# Reading a nanobody interface on a lipoyl-binding domain

The target is a lipoyl-binding domain-containing protein from Chloroflexota, and the sequence here may be just one domain of it.

Target sequence: MRGKQYQITVEDEREKRLRAAAGGGVAEGGEFNLKAPMPGLVVAIPVSEGQEIKKGQVLIILESMKMQNELKSPKDGIAERIRVKAGESVEQKQALLSVK

Its site comprises strand residues L41, V42, V43, A44, I61, E63, K66, Q68, E70 and G87, and loop residues P46, V58 and A86. The binder is a 125-residue nanobody, numbered sequentially along its chain.

Starting nanobody: QVQLVESGGGLVQAGGSLRLACIASGRTSSINSMAWFRQAPGKEREFVAAISWSDGSTYYGESVKGRFTISRDNAKNTVYLQMNRLKPEDTAVYFCAAGVGNALDVRRELYYAFWGQGTQVTVSS

All structures and outcomes come from comparing computer predictions, and none is measured. Each mutant carries one substitution in the template, the best design so far, and is judged against it.

## 1. G101K

Problem: What happens when G101, in the nanobody's CDR3 loop, becomes lysine?

Solution: Computed binding goes down sharply. The glycine only grazes target L41, V43 and E63, and with lysine there is no reliable pose. Although E63 offers an opposite charge, there is probably too little room for a long side chain.

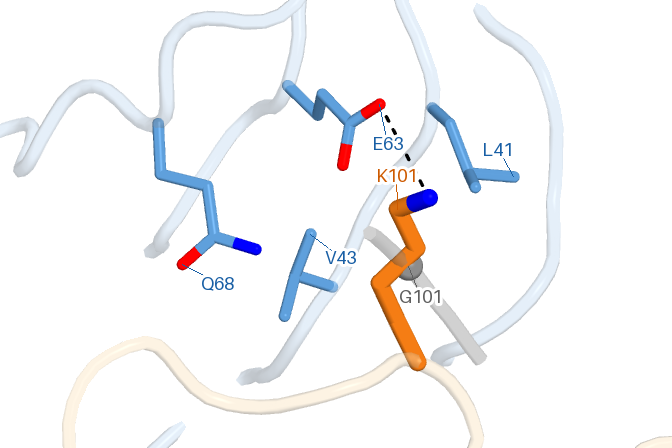
G101K near target L41, V43, E63 and Q68, with the old side chain gray, the new one orange and target residues blue, as in all close-ups. In every panel, a dashed line is a polar contact in that particular model; only those that persist from model to model count as bonds in the text.

## 2. V100S

Problem: Can serine stand in for the neighboring V100?

Solution: V100S is predicted to be highly damaging. Valine rests against target V43, whereas the serine mutant cannot be placed with confidence. A small hydroxyl side chain is likely a poor partner for this nonpolar spot.

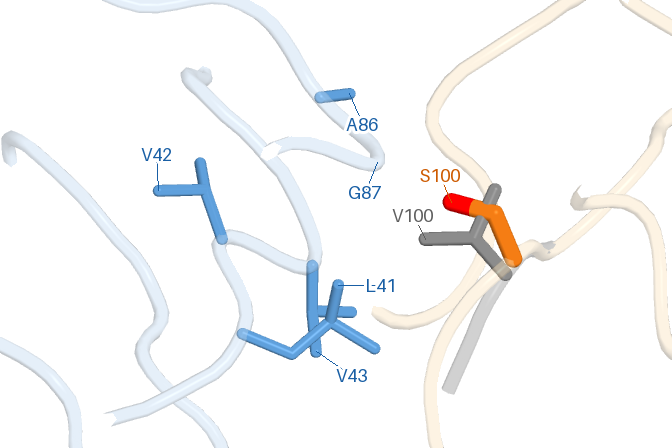
V100S laid onto the template's pose, with target L41, V42, V43, A86 and G87.

## 3. L110V

Problem: What does shortening L110, further along CDR3, to valine do?

Solution: The mutant is expected to be a weaker binder. Leucine packs against target P46 and I61, and valine leaves the pose uncertain. Both are hydrophobic, so reach and shape seem to matter.

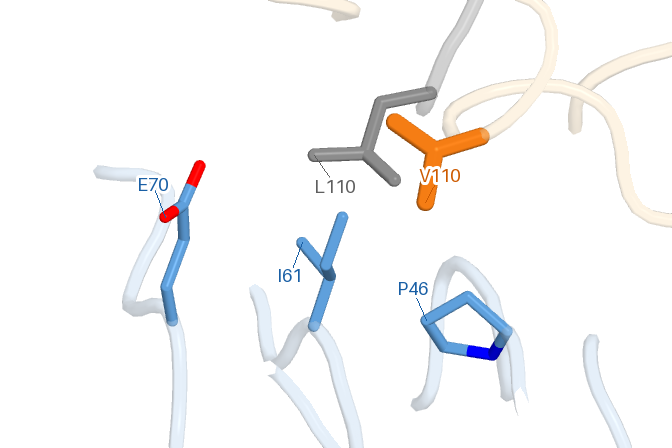
L110V beside target P46, I61 and E70.

## 4. A103V

Problem: How does valine fare in place of CDR3's A103?

Solution: A103V is predicted to be neutral. Alanine brushes target E63 and Q68, and valine brushes only Q68. The extra methyl groups apparently find little to grip or obstruct, and the template keeps alanine.

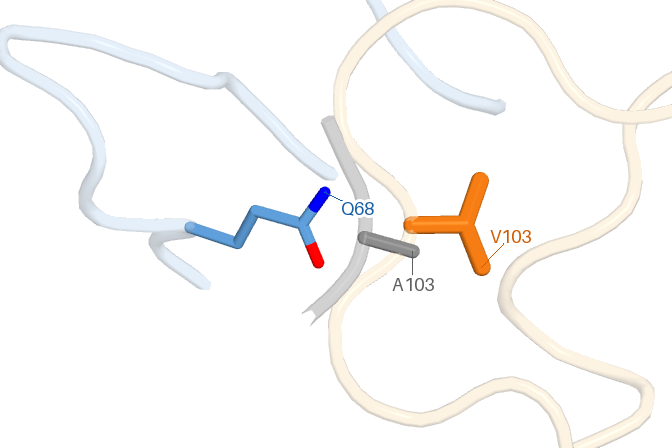
A103V beside target Q68.

## 5. Y111K

Problem: What if Y111 in CDR3 becomes lysine?

Solution: Y111K is expected to hurt badly. Tyrosine lies against target I61 and Q68 and hydrogen-bonds to E70, while the mutant has no dependable pose. Lysine could in principle pair with E70, but it lacks the ring's broad packing surface.

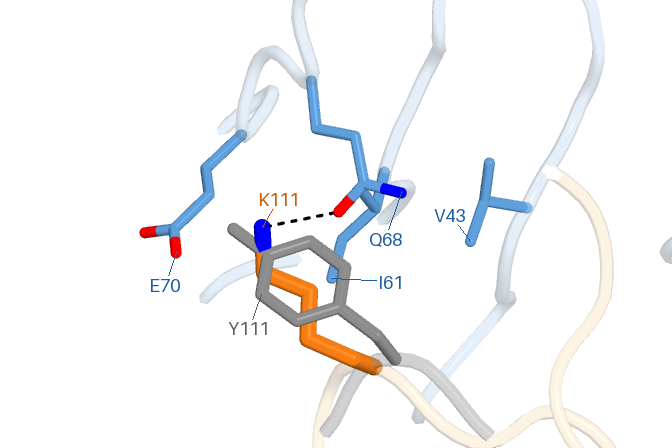
Y111K with target V43, I61, Q68 and E70.

## 6. G101M

Problem: How does uncharged methionine do at position 101?

Solution: It is predicted to be strongly deleterious. Glycine's light contact with target L41, V43 and E63 gives way to an unresolved pose. Lysine's charge therefore seems less to blame than bulk, or the loss of glycine's backbone freedom.

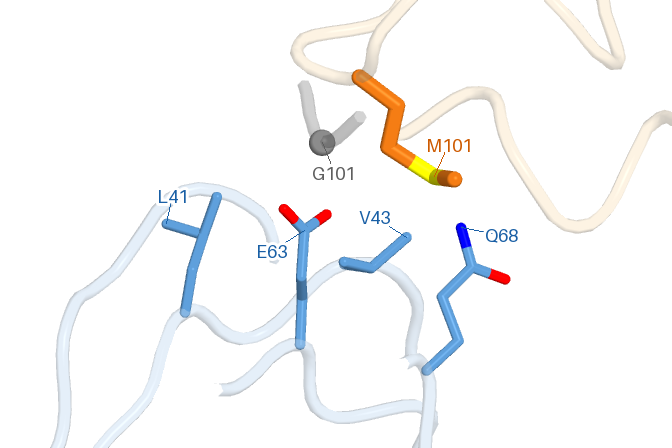
G101M with target L41, V43, E63 and Q68.

## 7. G99K

Problem: What follows from putting lysine at another CDR3 glycine, G99?

Solution: Computed binding goes up. Neither residue holds a steady contact with the target, but the nanobody's A113 now packs against target A44. The effect may be indirect, through the way the loop settles. G99K joins the template.

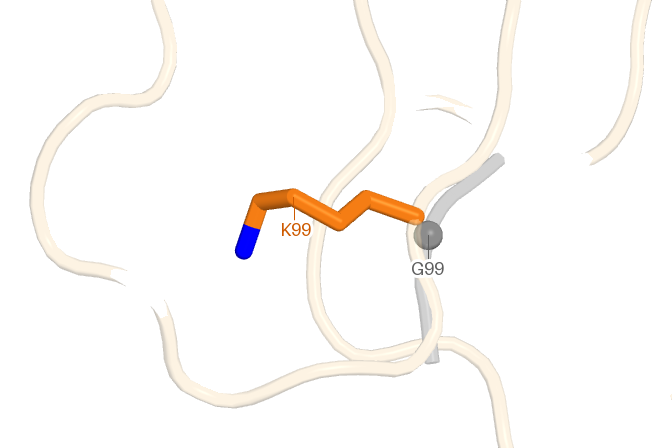
G99K, with no target residue near enough to draw.

## 8. Y111A

Problem: What is the effect of trimming Y111 to alanine?

Solution: This mutant is expected to be a much weaker binder, and no convincing pose emerges. A methyl group can neither cover target I61 and Q68 as the ring does nor hydrogen-bond to E70, which plausibly explains the loss.

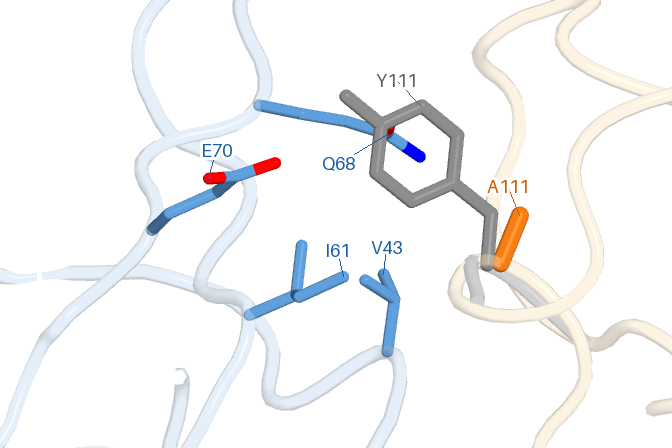
Y111A with target V43, I61, Q68 and E70.

## 9. L104K

Problem: How does exchanging CDR3's L104 for lysine turn out?

Solution: L104K is predicted to be advantageous. Position 104 makes no lasting target contact either way, though the nanobody's Y111 adds packing against target E70. Positive charge may suit a site bearing E63 and E70, but no direct pairing shows this. The template takes on L104K.

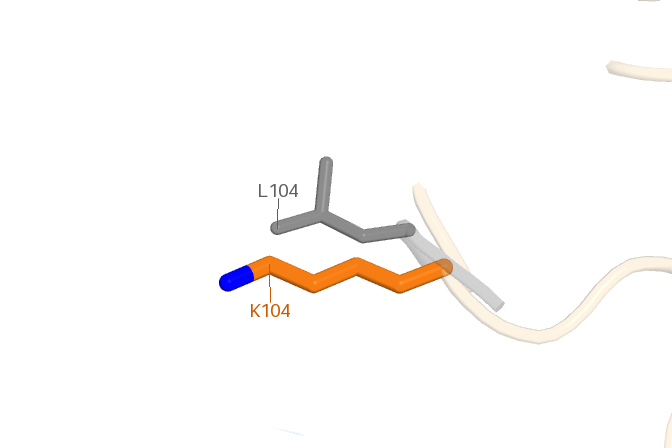
L104K, with no target residue within drawing range.

## 10. A113V

Problem: What comes of enlarging A113, late in CDR3, to valine?

Solution: The substitution is predicted to be severely damaging. Alanine sits against target A44, and with valine the complex has no trustworthy arrangement. The fit is probably too close for a branched side chain.

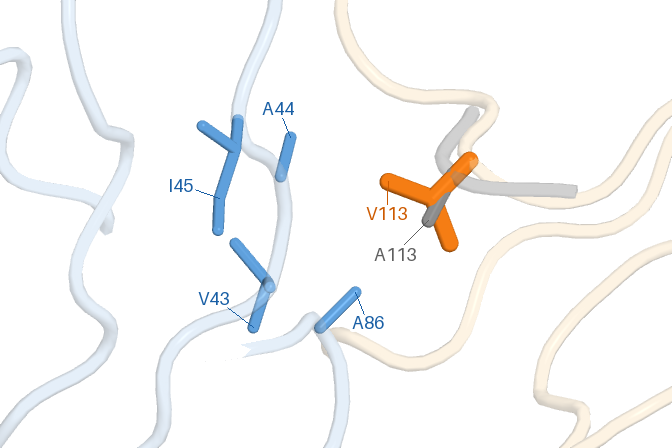
A113V with target V43, A44, I45 and A86.

## 11. Y111V

Problem: Can valine do the job of Y111?

Solution: Computed binding goes down steeply. Tyrosine now packs on target I61, Q68 and E70 and keeps its hydrogen bond to E70, whereas valine yields no settled pose. Hydrophobic character alone appears insufficient.

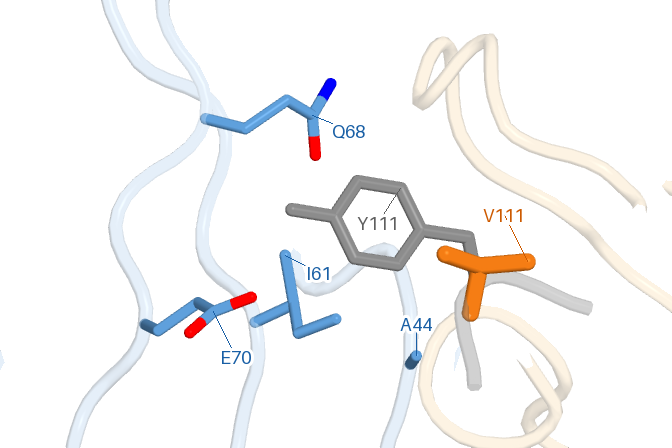
Y111V with target A44, I61, Q68 and E70.

## 12. D105N

Problem: What happens when CDR3's D105 becomes its amide counterpart, asparagine?

Solution: The mutant is expected to be a much stronger binder. Aspartate has no steady target contact, but asparagine hydrogen-bonds to target Q68. The nanobody's K99 and N102 also gain hydrogen bonds to Q68, and K99 packs against target V43.

An amide can donate hydrogen bonds as well as accept them, and shedding a negative charge may ease the approach to the site's glutamates. D105N is carried forward.

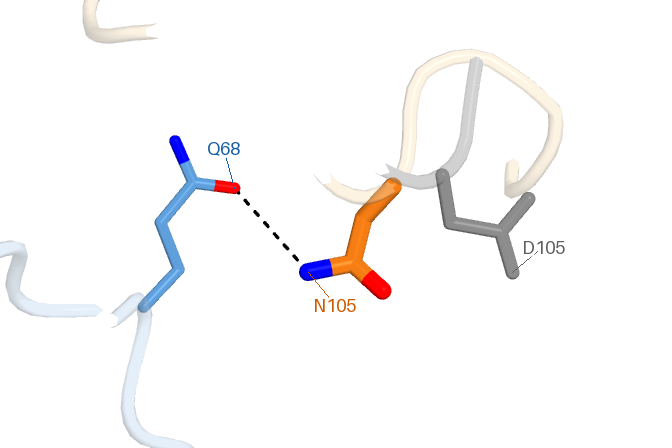
D105N beside target Q68.

## 13. L110E

Problem: How does glutamate fare in place of L110?

Solution: L110E is expected to hurt. Leucine's packing against target P46, V58 and I61 is replaced by a carboxylate near the like-charged target E70. The nanobody's K104 gains a hydrogen bond to the backbone of target K66, but this apparently cannot offset lost packing and likely repulsion.

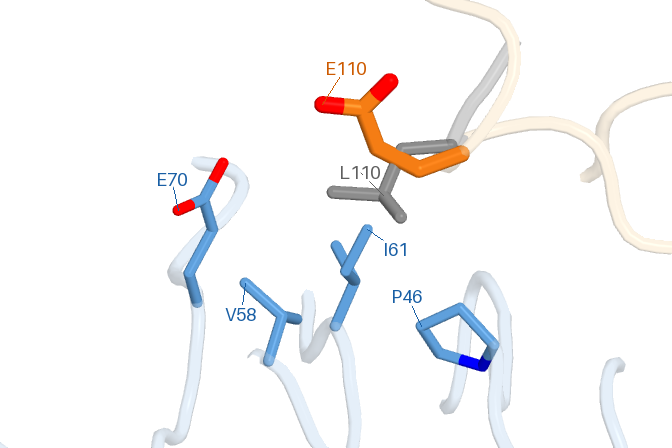
L110E with target P46, V58, I61 and E70.

## 14. Y111T

Problem: What about threonine, which also has a hydroxyl, at position 111?

Solution: Y111T is predicted to be highly deleterious. Threonine merely skims target V43, A44, I61 and Q68, and the hydrogen bond to E70 is gone. The nanobody also loses K99's packing on target V43, L110's on I61, and N102's backbone hydrogen bond to Q68. The tyrosine thus seems to brace the wider interface.

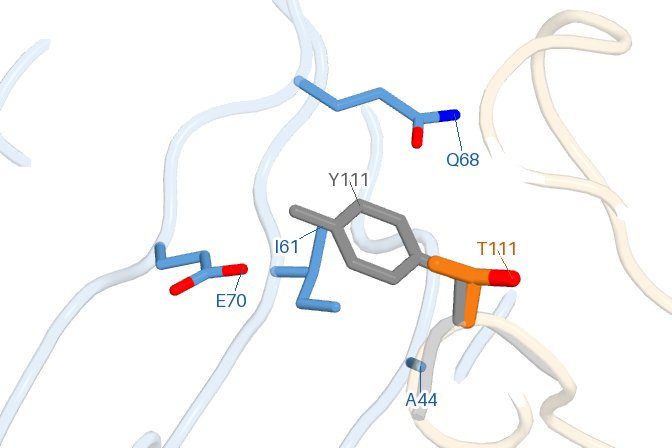
Y111T with target A44, I61, Q68 and E70.

## 15. S30A

Problem: What does replacing S30, in CDR1, with alanine do?

Solution: S30A is predicted to be tolerated, with essentially no change. Neither residue engages the target steadily, so the hydroxyl seems dispensable. Serine stays in the template.

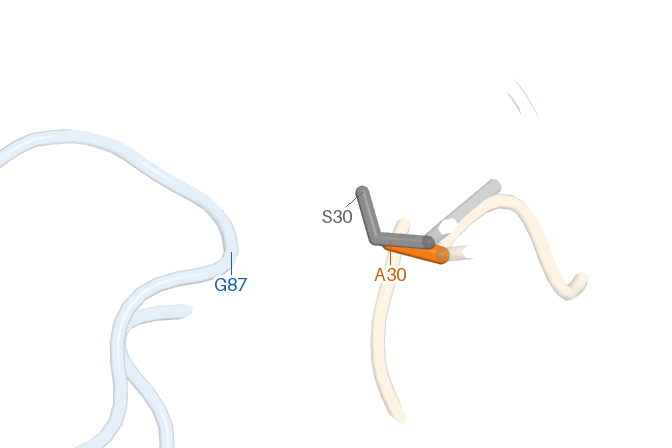
S30A with target G87.

## 16. Y112F

Problem: What if CDR3's Y112 loses its hydroxyl to become phenylalanine?

Solution: Computed binding stays about level. Both rings make only glancing contact with target A44, suggesting that this hydroxyl does little at the interface. The template retains tyrosine.

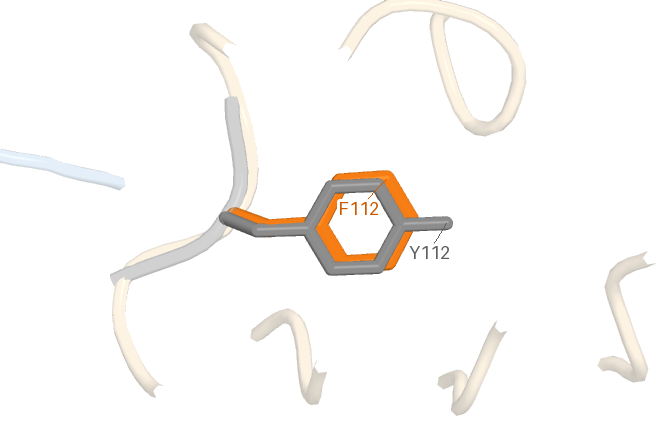
Y112F, with no target residue close enough to show.

## 17. L110S

Problem: How does serine perform at position 110?

Solution: Computed binding goes down a long way. Where leucine packs on target P46, V58 and I61, serine scarcely reaches A44, P46 and I61. The nanobody's N102 and F114 gain packing on target Q68 and A86 respectively, but N102 loses a hydrogen bond to Q68 and K99 leaves V43. Like valine and glutamate, serine presumably lacks the nonpolar reach this patch needs.

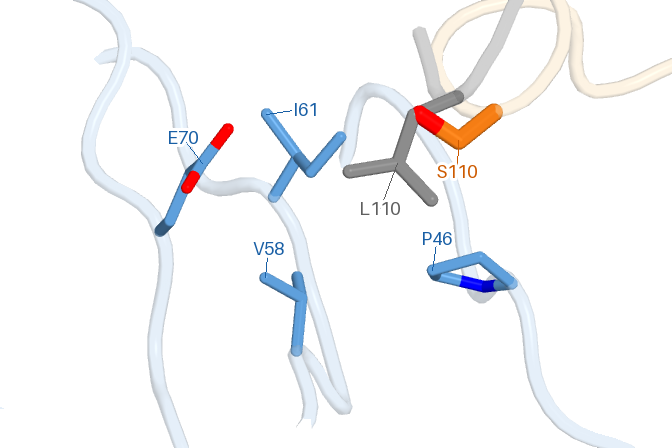
L110S with target P46, V58, I61 and E70.

## 18. G101H

Problem: What does histidine do in place of G101?

Solution: G101H is expected to hurt greatly. Glycine lightly touches target L41, E63 and Q68, while histidine packs on L41, V43 and E63 and hydrogen-bonds to E63. However, the nanobody's K99 loses its hold on target V43 and Q68, and N102 loses its backbone hydrogen bond to E63. Bulk here seems to displace neighbors, which would also fit lysine and methionine.

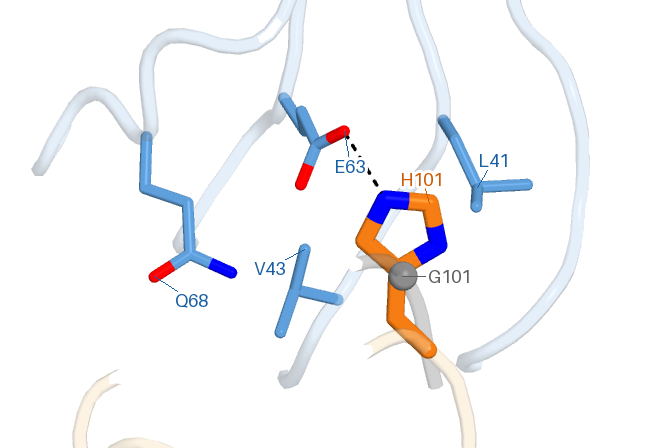
G101H with target L41, V43, E63 and Q68.

## What this target wants

The best design combines G99K, L104K and D105N. It has a confidently modelled interface and is expected to be a much stronger binder than the starting nanobody.

Final sequence: QVQLVESGGGLVQAGGSLRLACIASGRTSSINSMAWFRQAPGKEREFVAAISWSDGSTYYGESVKGRFTISRDNAKNTVYLQMNRLKPEDTAVYFCAAKVGNAKNVRRELYYAFWGQGTQVTVSS

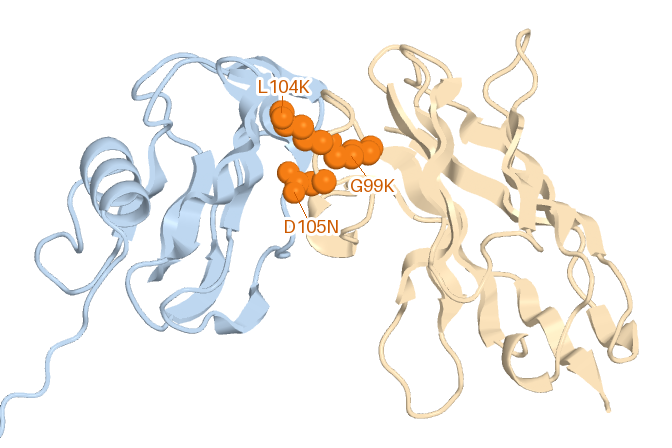
The final complex, with the target pale blue, the nanobody pale orange and side chains that differ from the start as orange spheres.

The predictions favor a CDR3 that covers the target's nonpolar patches with well-fitted side chains: V100 on V43 and G87, leucine at 110 on P46, V58 and I61, and a small alanine at 113 on A44. They favor tyrosine at 111, whose ring spans target I61, Q68 and E70 while it hydrogen-bonds to E70.

The modelled polar contacts center on target Q68, which takes hydrogen bonds from the nanobody's K99, N102 and N105. K99 also packs on target V43, N102 bonds to target E63 and the K66 backbone, and R108 forms a salt bridge with target E70, though 102 and 108 are never varied here. Lysine is preferred to leucine at 104, while the modest changes at 30, 103 and 112 make little difference.

The predictions argue against bulk at 101 or 113, small or polar replacements for V100 and L110, giving up the tyrosine at 111, and negative charge at 105 or 110.